# A nanobody against an archaeal ArsR family regulator

The starting design is a nanobody modelled with all three CDR loops against its target, an ArsR family transcriptional regulator from a Nitrososphaerota archaeon. All structures and binding effects here are predicted, not measured.

Target sequence: MENQKIKKAILTAMADPEMVNIINSTMYQSKSVYDIIMETKMPHTTAYRKIKWLVEQDLLVVDRICITDEGKKYSLFLSVFRSIVVKYENMKIVIETEQNIDPVNRLTERFFSL

Starting nanobody: EVQLVESGGGQVETGGSLRLSCQASGSTEPPSLSAWFRQRPGKEREFVATISRGGVLITYGSSVKGRFTISRDNAKSTVYLQMNSLKPEDTAVYYCYAAYFGGGSWGQGTQVTVSS

Numbering runs sequentially along each chain, following no antibody convention. The binder's CDR2 gathers around target Asp58, CDR1 lies against target Val61 and Val62, and CDR3 reaches target Lys52 and Phe77. Each round alters the template, the best design so far.

## 1. Gly103 to Pro

Binder Gly103, in CDR3, only grazes target Ile65 and Ser75. With proline there, the design is predicted to bind far worse. No reliable pose emerges, but proline may forbid a backbone shape that glycine allows.

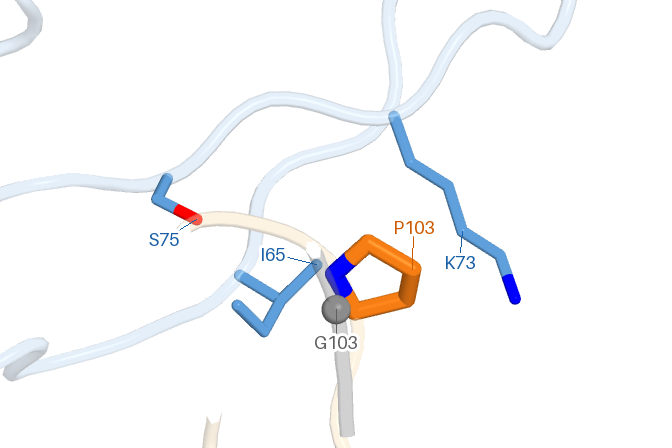
Gly103 to Pro laid onto the template's pose, with the old residue gray, the new one orange and target Ile65, Lys73 and Ser75 blue. Each close-up shows one of several predicted models, with close polar atoms joined by dashes; the description keeps to bonds found in a majority of the models.

## 2. Ser52 to Arg

In CDR2, binder Ser52 forms a hydrogen bond to target Asp58. Arginine is expected to hurt greatly, and leaves the binder's placement uncertain. Although its charge complements aspartate, it is probably too long for the space a serine fills.

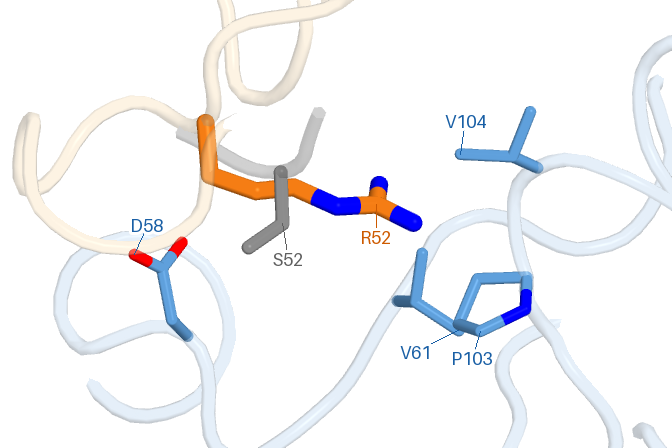
Ser52 to Arg, with target Asp58, Val61, Pro103 and Val104.

## 3. Leu57 to Phe

Binder Leu57, also in CDR2, rests against target Ile101. Predicted binding is much weaker with phenylalanine, and the pose is unresolved. Both residues are hydrophobic, so the rigid ring's shape may be the difficulty.

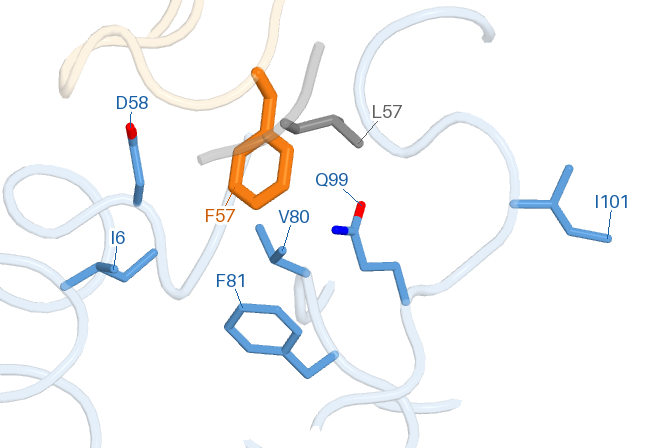
Leu57 to Phe, with target Val80, Phe81, Gln99 and Ile101.

## 4. Phe101 to Tyr and Gly103 to Ser

In CDR3, binder Phe101 nestles among target Tyr48, Ile51, Lys52 and Phe77, its backbone bonding to Ser75, while binder Gly103 skims the surface. The pair is predicted to diminish binding and yields no dependable pose. Burying a hydroxyl or losing glycine's flexibility could each be responsible.

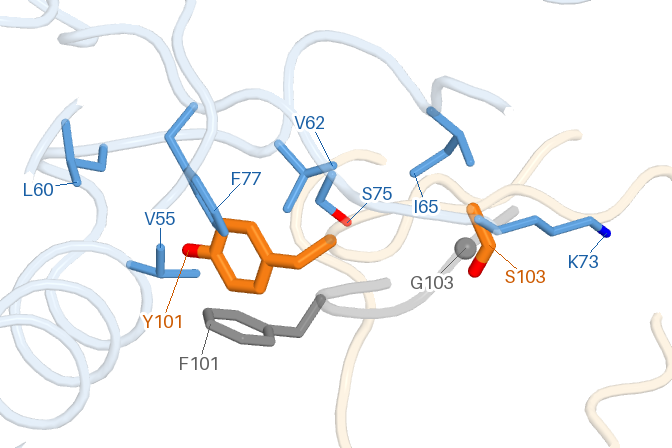
Phe101 to Tyr and Gly103 to Ser laid onto the template's pose, with target Ile65, Ser75 and Phe77.

## 5. Leu57 to Asn

Asparagine puts a polar amide where binder Leu57 meets target Ile101. The variant is far inferior by the score. Its contacts cannot be assigned, but the similar size of the two residues suggests that nonpolar character matters.

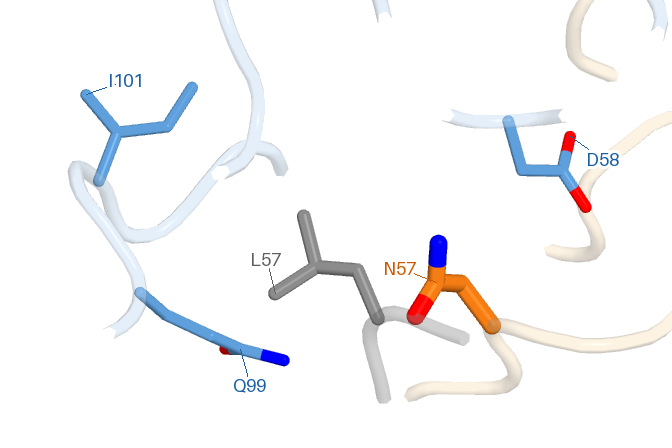
Leu57 to Asn, with target Asp58, Gln99 and Ile101.

## 6. Ser32 to Ile

Binder Ser32, in CDR1, touches target Val62 and hydrogen-bonds to its backbone. Isoleucine is predicted to diminish binding sharply, with no trustworthy pose. It probably adds bulk in a tight spot while removing the hydroxyl that holds the target's strand.

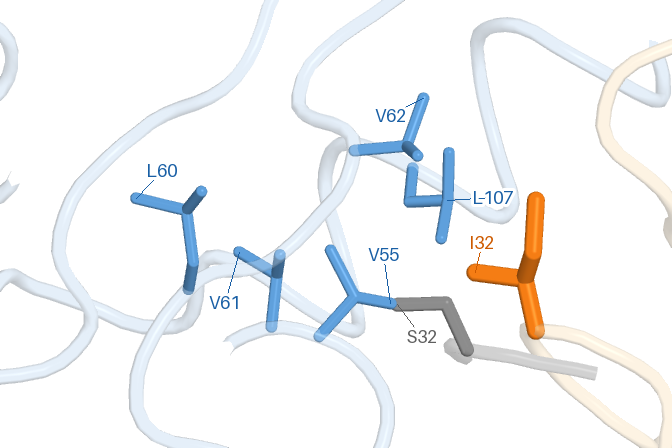
Ser32 to Ile, with target Leu60, Val61 and Val62.

## 7. Val56 to Thr

Binder Val56, in CDR2, sits against target Ile6, Asp58 and Phe81, with backbone hydrogen bonds to Asp58 and Gln99. Threonine is expected to hurt, and its placement is unclear. It nearly matches valine in shape, so the likely cost is a hydroxyl among largely nonpolar neighbours.

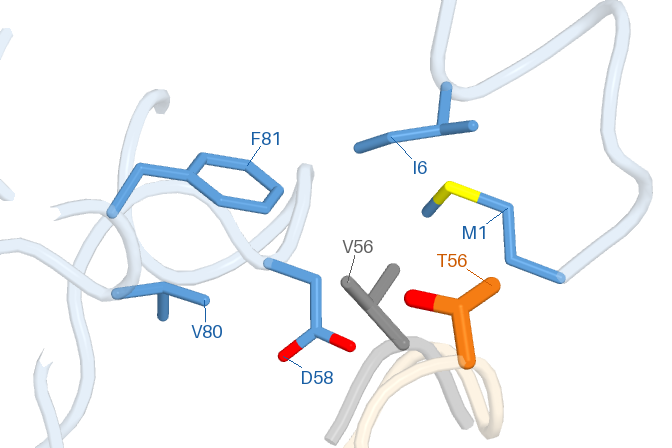
Val56 to Thr laid onto the template's pose, with target Ile6, Asp58 and Phe81.

## 8. Leu57 to Met

Methionine offers an unbranched, flexible chain in place of binder Leu57, beside target Ile101. This design is predicted to bind worse, though the loss is smaller than with phenylalanine or asparagine. No firm pose results; methionine may preserve leucine's hydrophobicity without reproducing its fit.

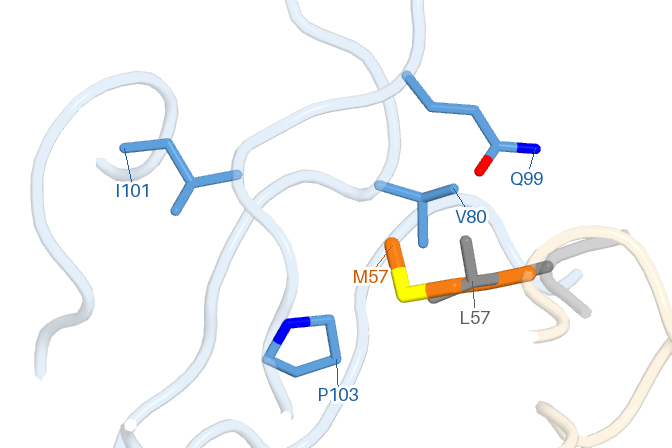
Leu57 to Met, with target Val80, Gln99, Ile101 and Pro103.

## 9. Val56 to Leu

Leucine adds a carbon where binder Val56 meets target Ile6, Asp58 and Phe81. Predicted binding is weaker, and the arrangement of the complex is uncertain. Together with threonine, this suggests a site sensitive to size as well as polarity.

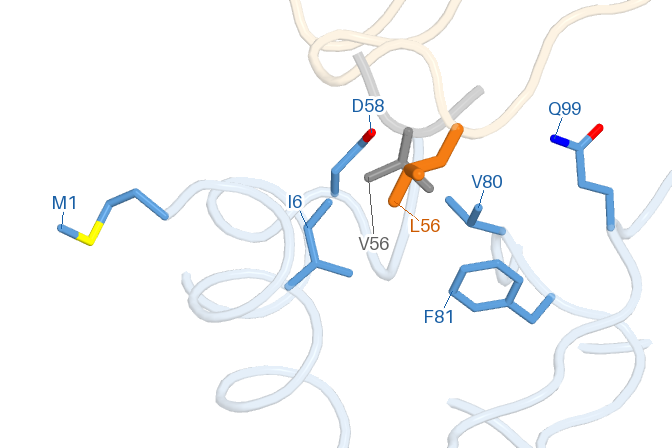
Val56 to Leu, with target Ile6, Asp58, Val80 and Phe81.

## 10. Leu57 to Thr

Threonine, branched next to the backbone, replaces binder Leu57 at its contact with target Ile101. The edit is expected to hurt badly. No convincing pose is found, but a short, polar side chain plausibly cannot supply leucine's nonpolar reach. The starting design remains the template.

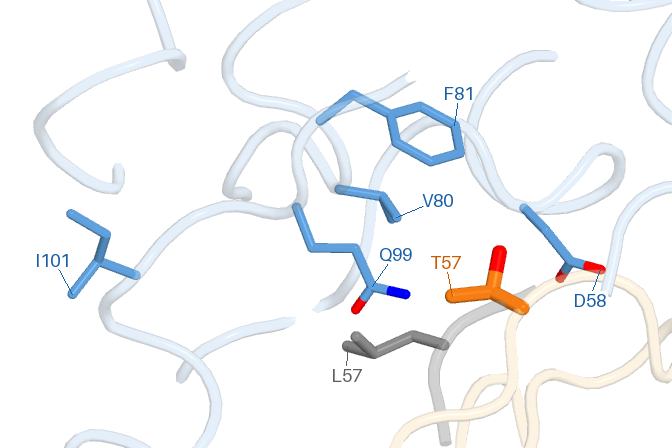
Leu57 to Thr, with target Val80, Gln99 and Ile101.

## 11. Thr59 to Leu and Gly104 to His

Binder Thr59, in CDR2, just brushes target Pro103, as binder Gly104, in CDR3, does target Ile65. Together the edits are predicted to boost binding, and both enter the template.

Leu59 now lies against target Ile101, Pro103 and Val104, and His104 against target Ile65. The backbone hydrogen bond to target Ser75 passes from binder Phe101 to Gly102. Larger side chains probably fill loosely occupied space, although neither edit can be credited alone.

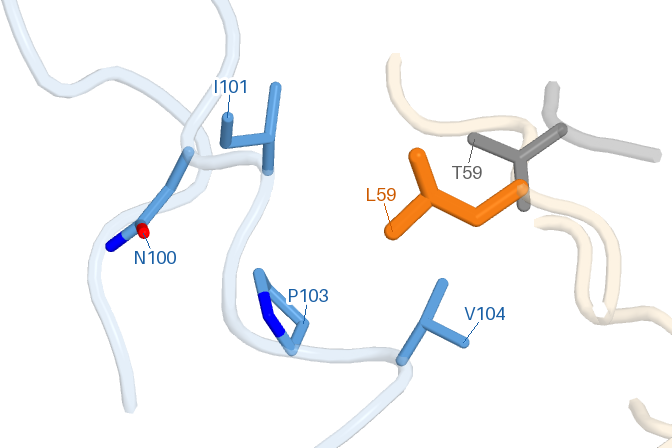
Thr59 to Leu, with target Ile101, Pro103 and Val104.

## 12. Gly54 to Phe

Binder Gly54, in CDR2, gives target Asp58 a backbone hydrogen bond. The phenylalanine variant is predicted to bind better and becomes the template.

The bond survives, the ring covers target Gln57 and Asp58, and binder Arg53 also settles against Asp58. This added surface apparently outweighs the contacts lost between binder Leu33 and target Val61, and between binder Leu59 and target Ile101.

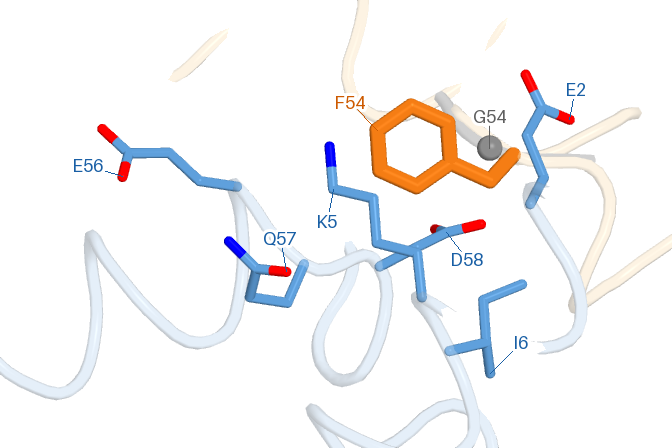
Gly54 to Phe, with target Lys5, Ile6, Gln57 and Asp58.

## 13. Leu59 to Asp

Binder Leu59 now leans on target Pro103 and Val104. With aspartate, predicted binding is essentially unchanged, and the template keeps leucine.

Asp59 scarcely reaches target Asp102, and binder Leu33 parts from target Leu107. Leucine's contacts thus seem dispensable, perhaps because position 59 lies at the rim, where a charge can face water.

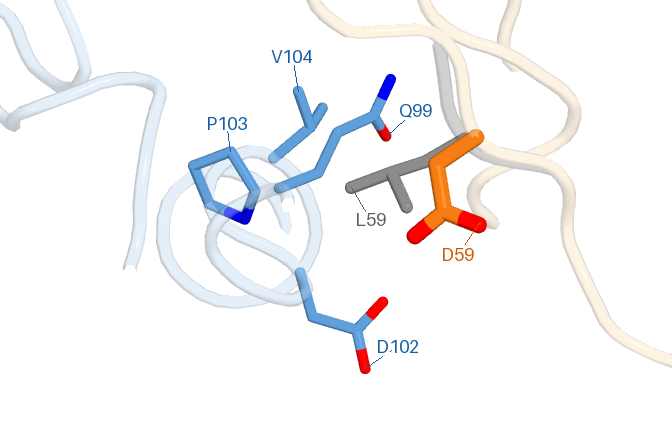
Leu59 to Asp, with target Asp102, Pro103 and Val104.

## 14. Ser52 to Lys

Lysine brings a positive charge in place of binder Ser52, a hydrogen-bond partner of target Asp58. Predicted binding is far weaker, with no credible pose. As with arginine, a long side chain probably crowds the loop around the aspartate.

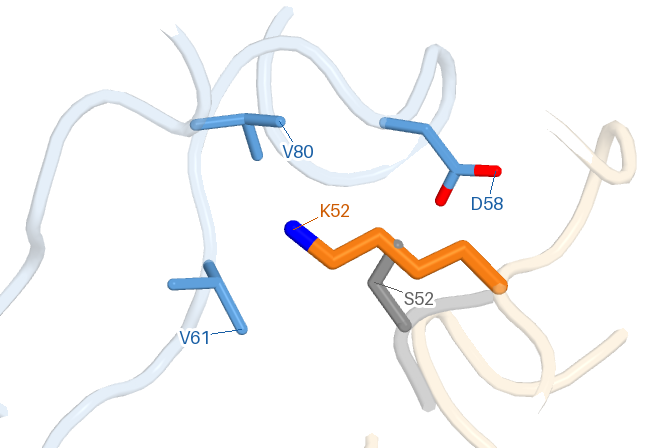
Ser52 to Lys, with target Asp58, Val61 and Val80.

## 15. Arg53 to Lys and Ala99 to Met

Binder Arg53, in CDR2, touches target Glu56 and Asp58 and bonds to the latter through its backbone; binder Ala99, in CDR3, meets target Val62. The combination is inferior by the score and is dropped.

Lys53 keeps the Asp58 interactions but not the Glu56 contact, while Met99 stretches along target Val62 to Ile65. Binder Leu33 regains target Val61, but contacts with target Pro103, Val104 and Leu107 are lost. The binder may have shifted, through either edit or both.

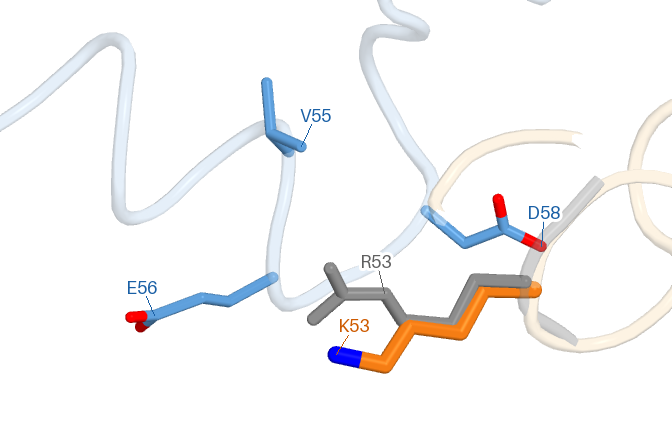
Arg53 to Lys, with target Val55, Glu56 and Asp58.

## 16. Leu57 to His

In the current template, binder Leu57 adjoins target Gln99 and Pro103. Histidine is predicted to diminish binding greatly, so leucine stays.

His57 touches target Val80, and both it and the backbone of binder Val56 hydrogen-bond to target Gln99. However, target Asp58 loses its backbone bond from binder Gly55 and its packing with binder Arg53. The new bonds may come at the cost of the loop's seating, and again a polar residue substitutes poorly for leucine.

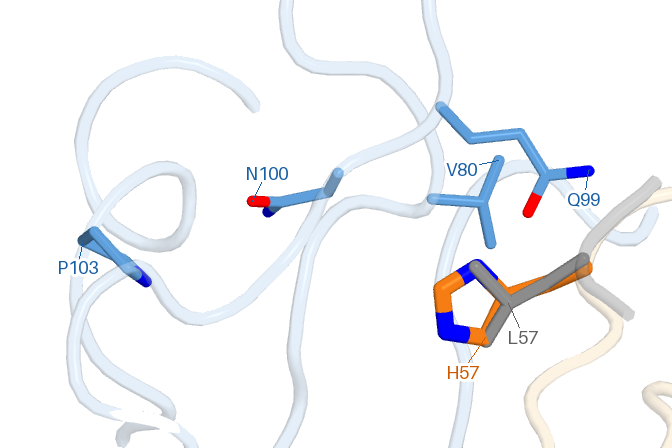
Leu57 to His, with target Val80, Gln99 and Pro103.

## 17. Phe101 to Ile

The ring of binder Phe101 contacts target Tyr48, Lys52, Val55 and Phe77. Predicted binding is stronger with isoleucine, which joins the template.

Ile101 retains all of these except Tyr48. Elsewhere, binder Leu33 gains target Val61 and binder Phe47 gains target Leu107. A more compact hydrophobic side chain may let the rest of the binder settle closer.

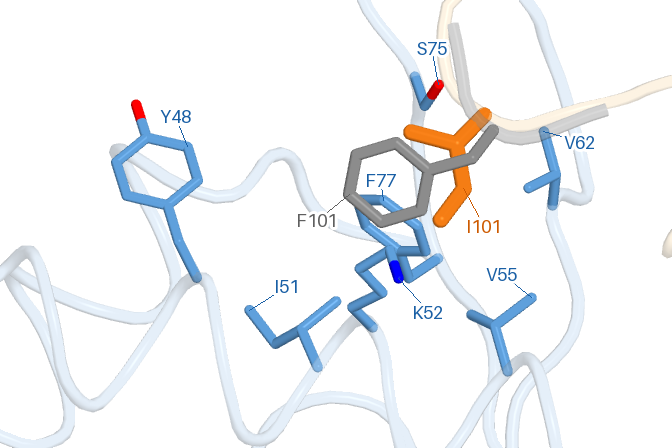
Phe101 to Ile, with target Tyr48, Lys52, Val55 and Phe77.

## 18. Ser32 to Leu and His104 to Phe

Binder Ser32 hydrogen-bonds to the backbone of target Val62, and binder His104 rests on target Ile65. With both replaced, the design is predicted to bind far worse and cannot be placed reliably. Loss of the serine hydroxyl would agree with round 6, although Phe104 may also contribute.

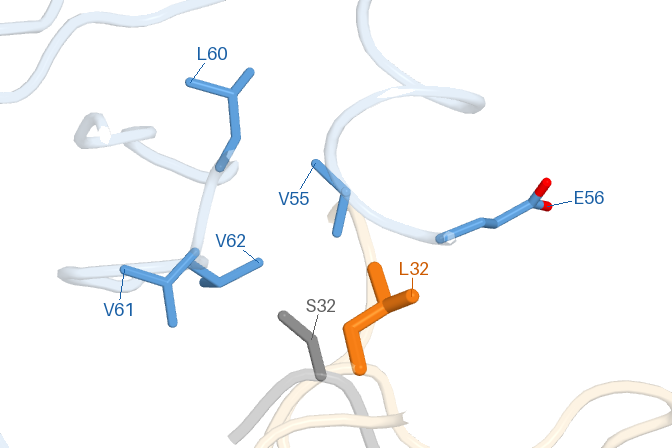
Ser32 to Leu, with target Leu60, Val61 and Val62.

## The resulting design

The best design comes from round 17 and carries Gly54 to Phe, Thr59 to Leu, Phe101 to Ile and Gly104 to His. It is predicted to bind far better than the start, with a confidently modelled interface.

Final nanobody: EVQLVESGGGQVETGGSLRLSCQASGSTEPPSLSAWFRQRPGKEREFVATISRFGVLILYGSSVKGRFTISRDNAKSTVYLQMNSLKPEDTAVYYCYAAYIGGHSWGQGTQVTVSS

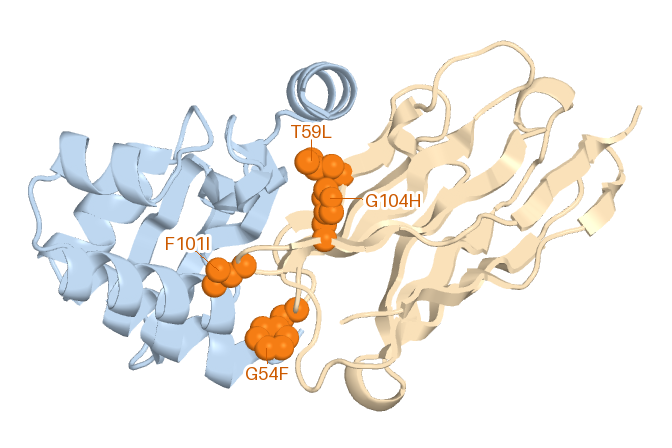
The whole final complex, with the target pale blue, the binder pale orange and side chains that differ from the start as orange spheres.

## What this target wants from a binder

The predictions favor a CDR2 that surrounds target Asp58 with hydrogen bonds, from a small Ser52 and the backbone of binder residues 53 to 56. Around these bonds they favor an aromatic ring at binder position 54, a compact valine at 56 against target Ile6, Val80 and Phe81, and leucine at 57, which surpasses every replacement tried.

Elsewhere, they favor binder Ser32 bonded to the backbone of target Val62, isoleucine at binder position 101 against target Lys52, Val55 and Phe77, and a flexible binder Gly103. Binder Leu59 and His104 are supported only as a pair, and position 59 tolerates aspartate. In the model, the binder's framework Phe37, Arg45 and Phe47 also cover the patch formed by target Leu107 and Phe111, though no edit tests them.

In the binder, the predictions argue against long, positively charged residues at 52, bulky aliphatic ones at 32, proline at 103, and changes of shape or polarity at 56 and 57.